Remodelling a nanobody interface against a fructose transporter subunit

The starting design was a nanobody that sat across two helical stretches, and the loops following them, of the PTS fructose transporter subunit IIA from Enterococcus. All structures and outcomes described here were predicted computationally, and none was tested by experiment. Residues are numbered sequentially along each chain, not by an antibody scheme.

Target sequence: MRKIVIATHSMMAKGLKDTLEFIIGPQKSLLAITAYIDSDYSINQEIEQLFSDLAPDDELIVTVDLLGGSVSNAFSEQIGKDNFYLISGVNLPLLLELCLSGEQDTKKLIQKAMNSGNEGIVLVNELLEKTEEDDF

Starting nanobody: QVQLVESGGGLVQAGGSLRLSCAASGFTGSVKLMYWYRQAPGKEREWVAAILTLLGITEYADSVKGRFTISRDNAKNTVYLQMNSLKPEDTAVYYCYVDYGDEYWGQGTQVTVSA

This is the structural model for those sequences.
């Protein structure tokens, strides 16, 4: 019912899917779209096929690489359809939350996933630093 | 033959505790992400908790957070649900669930909490 798509320029989507499934095991609802890998590639045909394969009660969460990139812009044309959600700036912590949580409220799930994605980008050097000013 | 077998359900008074178990067998690899769901009479099945063993991550539905604890014994490939401070609203059939390229459900175990 809830389908999660990773759609990126080139092989990033496959790498993310493979890595995610290494961590959590194979996932039936997880799809990868590797855009522009050959000269006759059509992102619009991929999007049409994806939407035509949906059952009426399916939810579709699409995660893409770059905000404002051609993959993001092509999927943005579908915004307004029921049960379709588009998230840019995909990373592994975001995807882990989308797949790990059993949260049935989709908007609540997406907010948790975005928080996990943002919190997963840190300068680890600074996490280990001691600061006396915070103690005061 | 893939199997999920729940046990540990029963009748308990409000405020009491129960511990559920789910034994997973027949998978071709290590099952890493496991869930508990429940279904009360006349209601839709709802998520309760999840555990990802590799990273030690647990998550809970708001209705059970602070009262229920999911845990796992990796050596036995068994997941547990420790249920404390039980309420009549927790009365349901509890199911173990795994997505492992396909969806797998246990047969369920009944938990009944009397007032």
């Amino acid at each position: 019912m809830r389908k999660i798509v990773i759609a990126t320029h080139s092989m990033m989507a496959k790498g993310l899917k493979d890595t995610l499934e290494f961590i959590i095991g194979p996932q039936k609802s997880l799809l990868a779209i590797t855009a522009y890998i050959d000269s006759d590639y059509s992102i619009n045909q991929e999007i049409e096929q994806l939407f035509s394969d949906l059952a009426p009660d399916d939810e579709l969460i699409v995660t893409v690489d770059l905000l404002g990139g051609s993959v993001s812009n092509a999927f943005s044309e579908q915004i307004g359809k029921d049960n379709f959600y588009l998230i840019s700036g995909v990373n592994l912590p975001l995807l882990l939350e989308l797949c790990l949580s059993g949260e049935q409220d989709t908007k609540k799930l997406i907010q948790k996933a975005m928080n996990s994605g943002n919190e997963g980008i840190v300068l680890v050097n600074e996490l280990l630093e001691k600061t006396e000013e915070d103690d005061f | 033959q893939v199997q999920l077998v729940e046990s540990g359900g029963g009748l308990v008074q409000a405020g009491g505790s129960l511990r559920l178990s789910c034994a997973a067998s027949g998978f071709t690899g290590s099952v890493k992400l496991m869930y508990w769901y429940r279904q009360a009479p006349g209601k839709e099945r709802e998520w309760v908790a999840a555990i990802l063993t590799l990273l030690g991550i647990t998550e809970y539905a708001d209705s059970v957070k602070g009262r229920f604890t999911i845990s796992r014994d990796n050596a036995k490939n068994t997941v547990y649900l420790q249920m404390n401070s039980l309420k009549p609203e927790d009365t349901a059939v509890y199911y173990c669930y795994v997505d492992y390229g396909d969806e797998y459900w246990g047969q369920g175990t009944q938990v009944t909490v009397s007032a």

The nanobody's CDR1 and CDR2 covered a hydrophobic patch formed by the target's Ile23, Ile24 and Leu100, while CDR3 ran along the target loop from Pro26 to Lys28. In the framework, Arg45 and Trp47 met the target loop from Gly102 to Gln104, and Asp62 formed a salt bridge with target Lys108. Each trial edited the nanobody's parent sequence, meaning the best design up to that point, and was compared with it.

The first trial made Y35F in CDR1, where the tyrosine hydrogen-bonded to the backbone of target Cys99 and Leu100. The edit was predicted to impair binding, and no reliable pose emerged. Phenylalanine keeps the ring but lacks the hydroxyl, so those hydrogen bonds probably helped to anchor the nanobody.

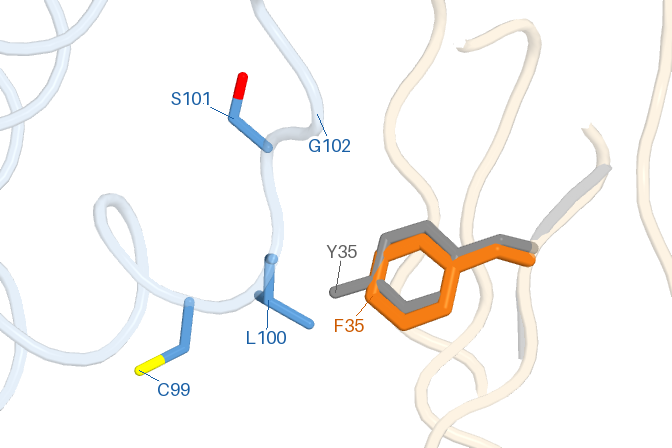
Y35F beside target Cys99 to Gly102, with the old side chain in gray, the new one in orange and target residues in blue. In every panel, a dashed line is a polar contact in that particular model; a bond that most other predictions lack is treated as absent in the text.

The second trial paired L55G in CDR2 with G101R in CDR3. Leu55 rested on target Ile23, and Gly101 shared a backbone hydrogen bond with target Pro26. Predicted affinity was much lower, and the placement became uncertain. Lost hydrophobic cover or a bulky residue in place of a flexible glycine could each have been responsible.

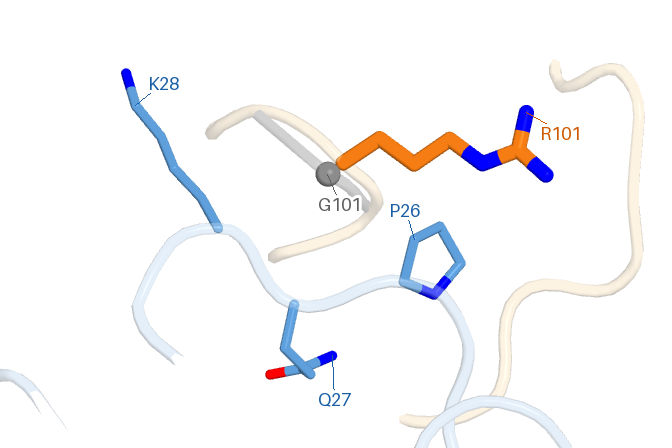
G101R overlaid on the parent pose, near target Pro26, Gln27 and Lys28.

Y35N and L52F came next, replacing the hydrogen-bonding tyrosine and a CDR2 leucine that lay against target Ile23 and Ile24. Together they were predicted to diminish binding sharply, leaving no dependable pose. Asparagine may be too short to reach the target backbone, and phenylalanine too large for the leucine's space.

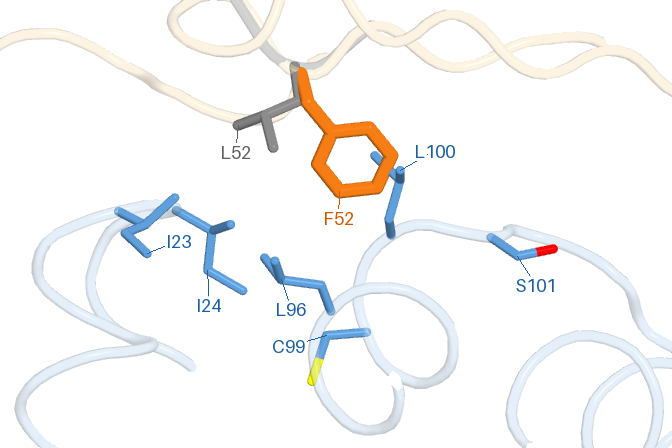
L52F overlaid on the parent pose, near target Ile23, Ile24 and Leu100.

The fourth trial combined L52V with E59Q. Leu52 covered the two target isoleucines, while Glu59, also in CDR2, touched target Leu100 and lay close to the like-charged target Glu97. The pair was predicted to impair binding severely, and the model could not place the nanobody with confidence. Any relief of charge repulsion was perhaps outweighed by the shorter reach of valine.

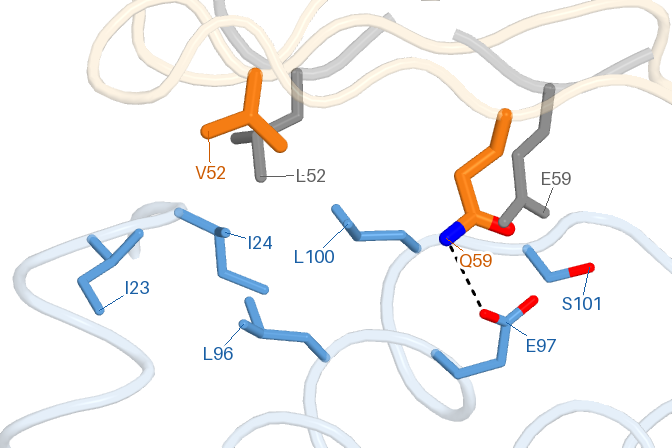
L52V and E59Q with target Ile23, Ile24, Glu97 and Leu100.

In the fifth trial, K32F replaced a CDR1 lysine lying on target Ile24, and G101D replaced the glycine bonded to target Pro26. Predicted affinity fell steeply, with no trustworthy pose. A rigid ring might not fit where the flexible lysine did, or the aspartate might have distorted CDR3.

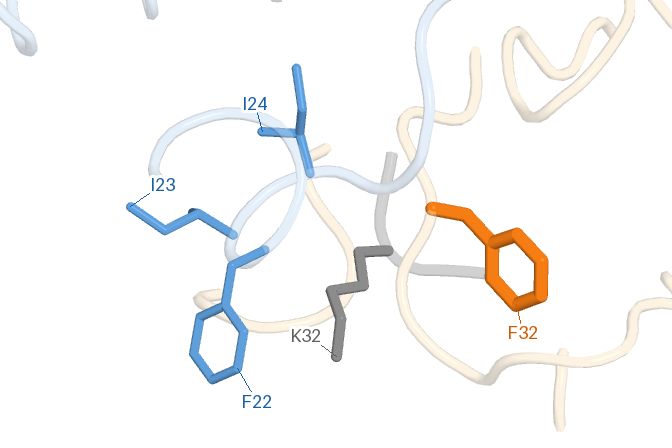
K32F beside target Phe22, Ile23 and Ile24.

L33D and Y35E altered CDR1 at the leucine that spanned target Ile24 and Leu100 and at the tyrosine bonded to the target backbone. This variant was predicted to diminish binding greatly and had no well-defined pose. Carboxylates are costly to bury against hydrocarbon and cannot normally donate hydrogen bonds to backbone carbonyls, which probably made them poor partners here.

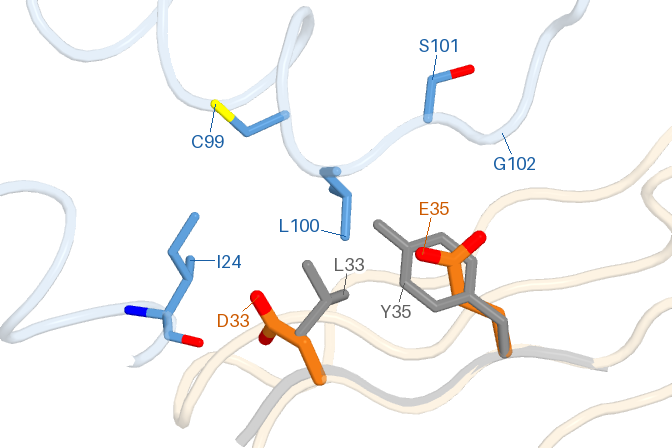
L33D and Y35E overlaid on the parent pose, near target Ile24, Cys99 and Leu100.

The seventh trial made Y100Q and D102S in CDR3, where Tyr100 leaned on target Pro26 and Asp102 formed a salt bridge with target Lys28. Predicted affinity was essentially unchanged, and the parent sequence was kept. Gln100 only grazed target Gly25 and Pro26, and Ser102 made no lasting contact. Nanobody Asp99 lost its packing on target Gln27, while Trp47 gained some on target Ser101. Neither the ring nor the salt bridge appeared indispensable.

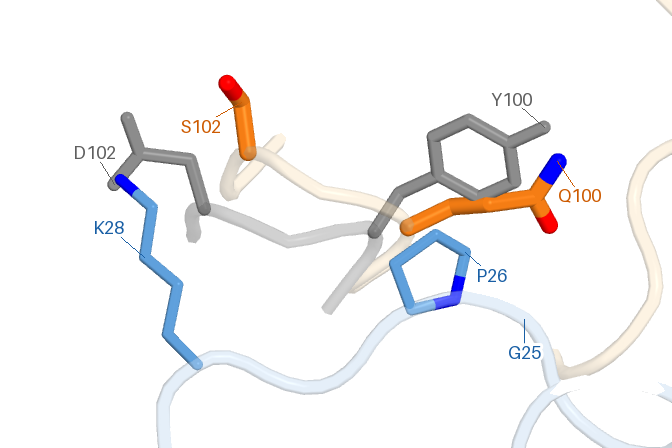
Y100Q and D102S beside target Gly25, Pro26 and Lys28.

D99R and D102E followed, also in CDR3. Asp99 lay against target Gln27 and hydrogen-bonded to it through its own backbone, and Asp102 paired with target Lys28. The edits were predicted to boost binding, and both entered the parent sequence. Arg99 kept the bond to Gln27 and added one to the backbone of target Cys99, while Glu102 kept the salt bridge and also packed against Lys28. Elsewhere, nanobody Trp47 and Gly101 gained backbone hydrogen bonds to target Gln104 and Lys28, respectively, and Glu59 gained a salt bridge with target Lys112. Longer side chains probably reached the target more easily, although the credit could not be divided between them.

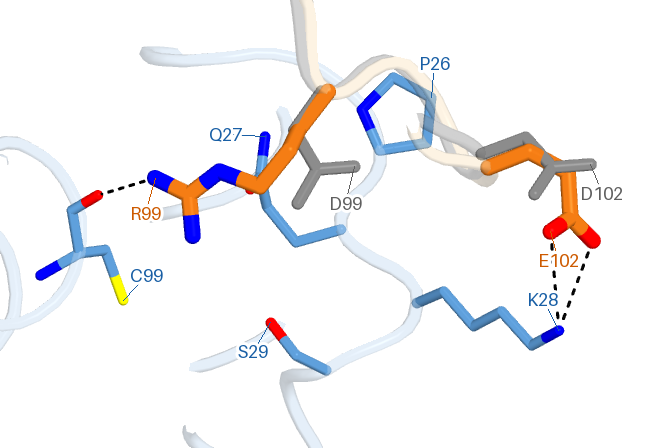
D99R and D102E with target Gln27, Lys28 and Cys99.

The ninth trial introduced I57P, at a CDR2 residue resting on target Leu100, and Y100T, at the tyrosine on target Pro26. Predicted affinity was far lower, and no convincing pose remained. Since the tyrosine had been replaced before without evident cost, the likelier cause was proline, which constrains the backbone and removes an amide hydrogen.

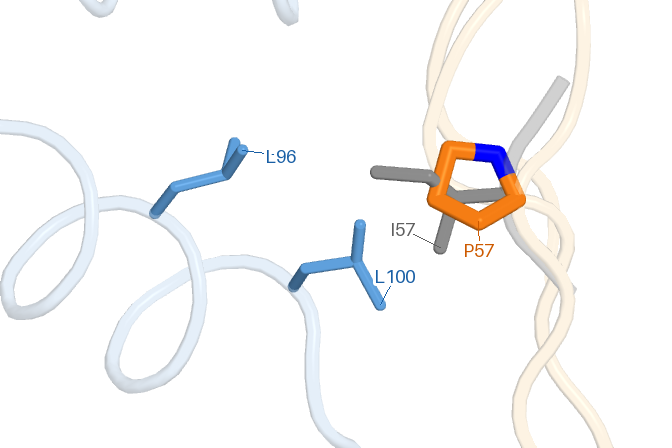
I57P overlaid on the parent pose, near target Leu96 and Leu100.

The tenth trial made the single edit L54N, at a CDR2 leucine that packed against target Ile23. It was predicted to improve binding and was carried forward. Asn54 hydrogen-bonded to the backbone of Ile23, although nanobody Leu52 no longer packed on that residue. At this apparent edge of the hydrophobic patch, satisfying a backbone group seemed worth more than additional nonpolar contact.

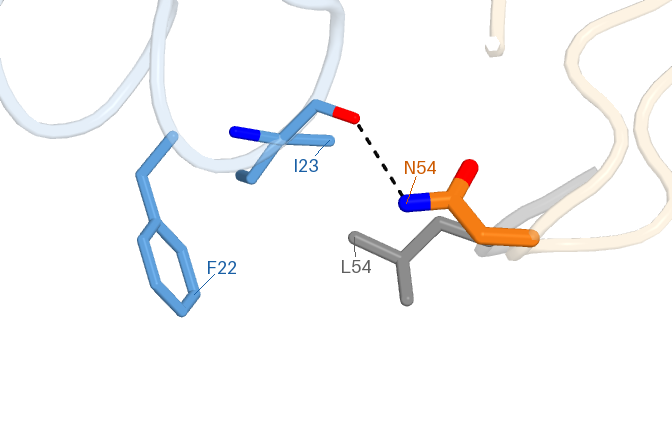
L54N beside target Phe22 and Ile23.

I51L and L52K then changed neighbouring CDR2 residues, of which Ile51 only brushed target Leu100 and Leu52 sat on target Ile24. The combination was predicted to impair binding strongly, and its pose was unresolved. Placing a charge against the hydrophobic patch was the more plausible cause, though I51L was not tested alone.

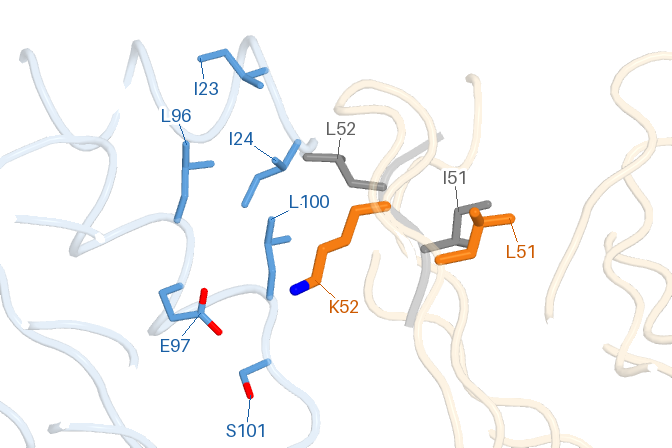
I51L and L52K with target Ile23, Ile24 and Leu100.

The twelfth trial joined E59N with Y100N. Glu59, still near target Glu97, touched target Leu100, hydrogen-bonded to Ser101 and paired with Lys112, while nanobody Tyr100 lay on target Pro26. Predicted affinity was lower. Asn59 hydrogen-bonded to Glu97 but gave up the Ser101 bond and the salt bridge, and Asn100 barely reached the target. Nanobody Asp62 picked up Lys112, and Trp47 and Ala50 gained packing, but Tyr35 lost its packing on Leu100 and Gly101 its bond to target Lys28. The glutamate's favorable contacts may have outweighed its repulsion.

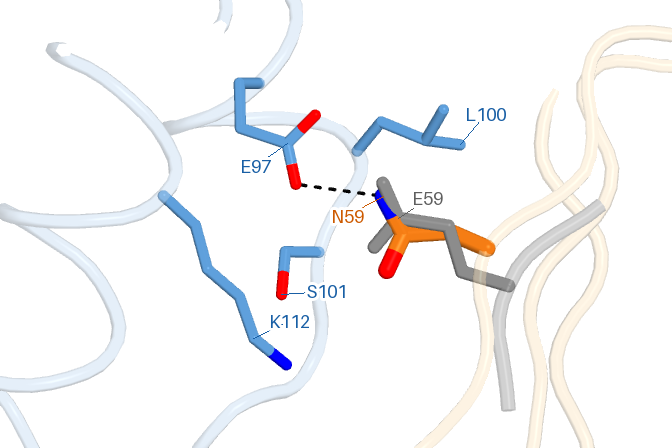
E59N among target Glu97, Leu100, Ser101 and Lys112.

The thirteenth trial tested L52F alone, at the leucine on target Ile24. It was predicted to diminish binding markedly, and the nanobody had no confident placement. Hydrophobicity was evidently not enough. Together with the valine and lysine variants, this suggested a space fitted closely to leucine.

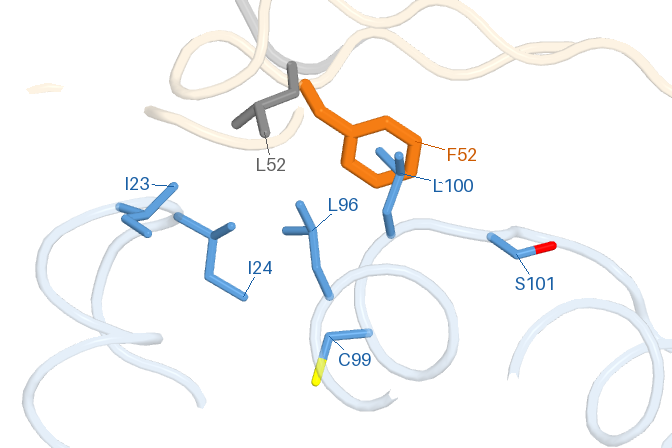
L52F overlaid on the parent pose, near target Ile23, Ile24 and Leu100.

In the fourteenth trial, I57L and Y100N replaced the residues resting on target Leu100 and Pro26, respectively. Predicted affinity was higher, and both edits joined the parent sequence. Leu57 lightly touched target Leu96 and Leu100, Asn100 skimmed target Gly25 and Pro26, and nanobody Gly101 lost its bond to target Lys28. These contacts did not explain the gain. The tolerance of Y100N here did, however, point to E59N as the likelier liability in the twelfth trial.

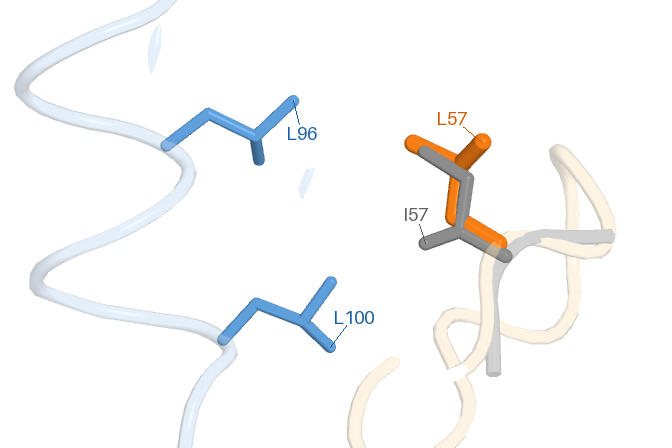
I57L beside target Leu96 and Leu100.

The fifteenth trial paired K32L with G101D. Lys32 now hydrogen-bonded to the backbone of target Phe22 as well as lying on Ile24, and Gly101 retained its bond to target Pro26. The edits were predicted to impair binding substantially. Leu32 kept the packing without the hydrogen bond, and Asp101 only grazed Pro26 and Lys28. Nanobody Asn100 gained a backbone bond to target Lys28, but Tyr35 lost its bond to target Leu100. The loss of several bonds to the target backbone probably accounted for the decline.

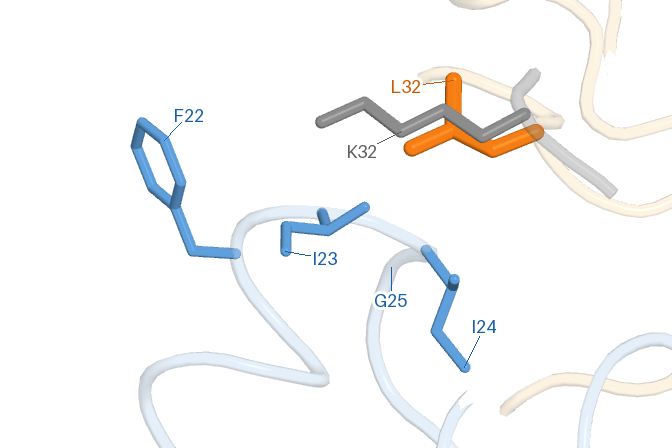
K32L beside target Phe22 to Gly25.

S30D and L33M changed CDR1 at a serine with no persistent target contact and at the leucine between target Ile24 and Leu100. Predicted affinity dropped sharply, and no reliable pose was found. Unbranched methionine may have filled the leucine's space poorly, though an effect of aspartate on the loop could not be excluded.

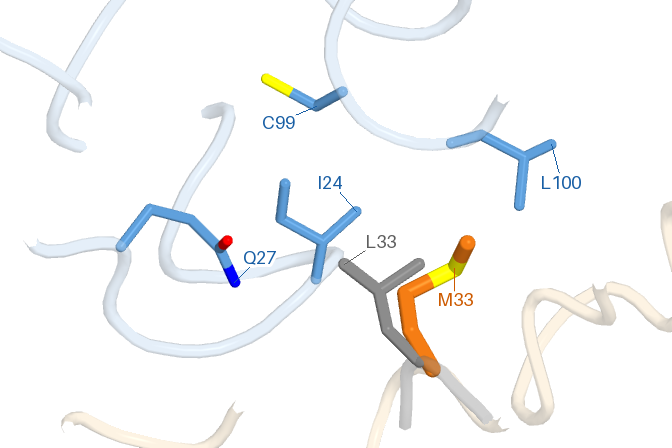
L33M overlaid on the parent pose, near target Ile24 and Leu100.

The best design overall came from the fourteenth trial and carried L54N, I57L, D99R, Y100N and D102E. Its predicted affinity was much higher than that of the starting design, although its interface was modelled with only moderate confidence.

Final nanobody: QVQLVESGGGLVQAGGSLRLSCAASGFTGSVKLMYWYRQAPGKEREWVAAILTNLGLTEYADSVKGRFTISRDNAKNTVYLQMNSLKPEDTAVYYCYVRNGEEYWGQGTQVTVSA

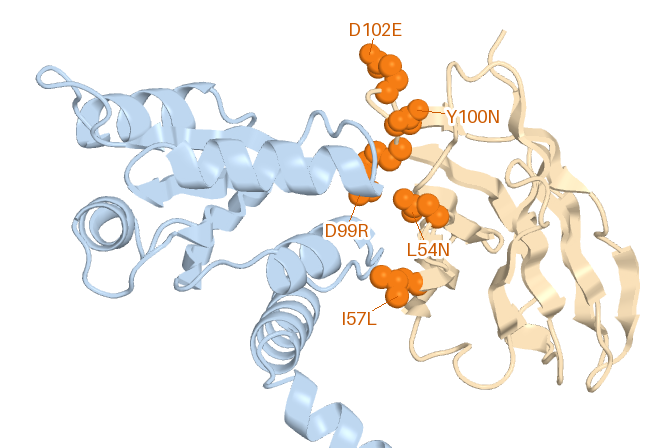
The final complex, with the target in pale blue, the nanobody in pale orange and side chains that differ from the start as orange spheres.

For this target, the predictions favored a closely fitted hydrophobic centre surrounded by hydrogen bonds to the target backbone. Nanobody Leu33 and Leu52 covered target Ile24 and, through Leu33, Leu100. Around them, Tyr35 and Arg99 reached the target backbone at Cys99, and Lys32 and Asn54 reached it at Phe22 and Ile23. Gly101 held CDR3 against target Pro26, and framework Arg45 and Trp47 held the loop at target Gln104. Acidic residues at nanobody positions 59, 62 and 102 matched target Lys112, Lys108 and Lys28, though the last pairing seemed dispensable, as did a ring at nanobody position 100. The predictions disfavored removing the Tyr35 hydroxyl or enlarging Leu52. With less certainty, because the edits came in pairs, they also disfavored charge in the hydrophobic centre, shortening Leu52 or Leu55, proline at position 57, and replacing Lys32, Leu33, Glu59 or Gly101.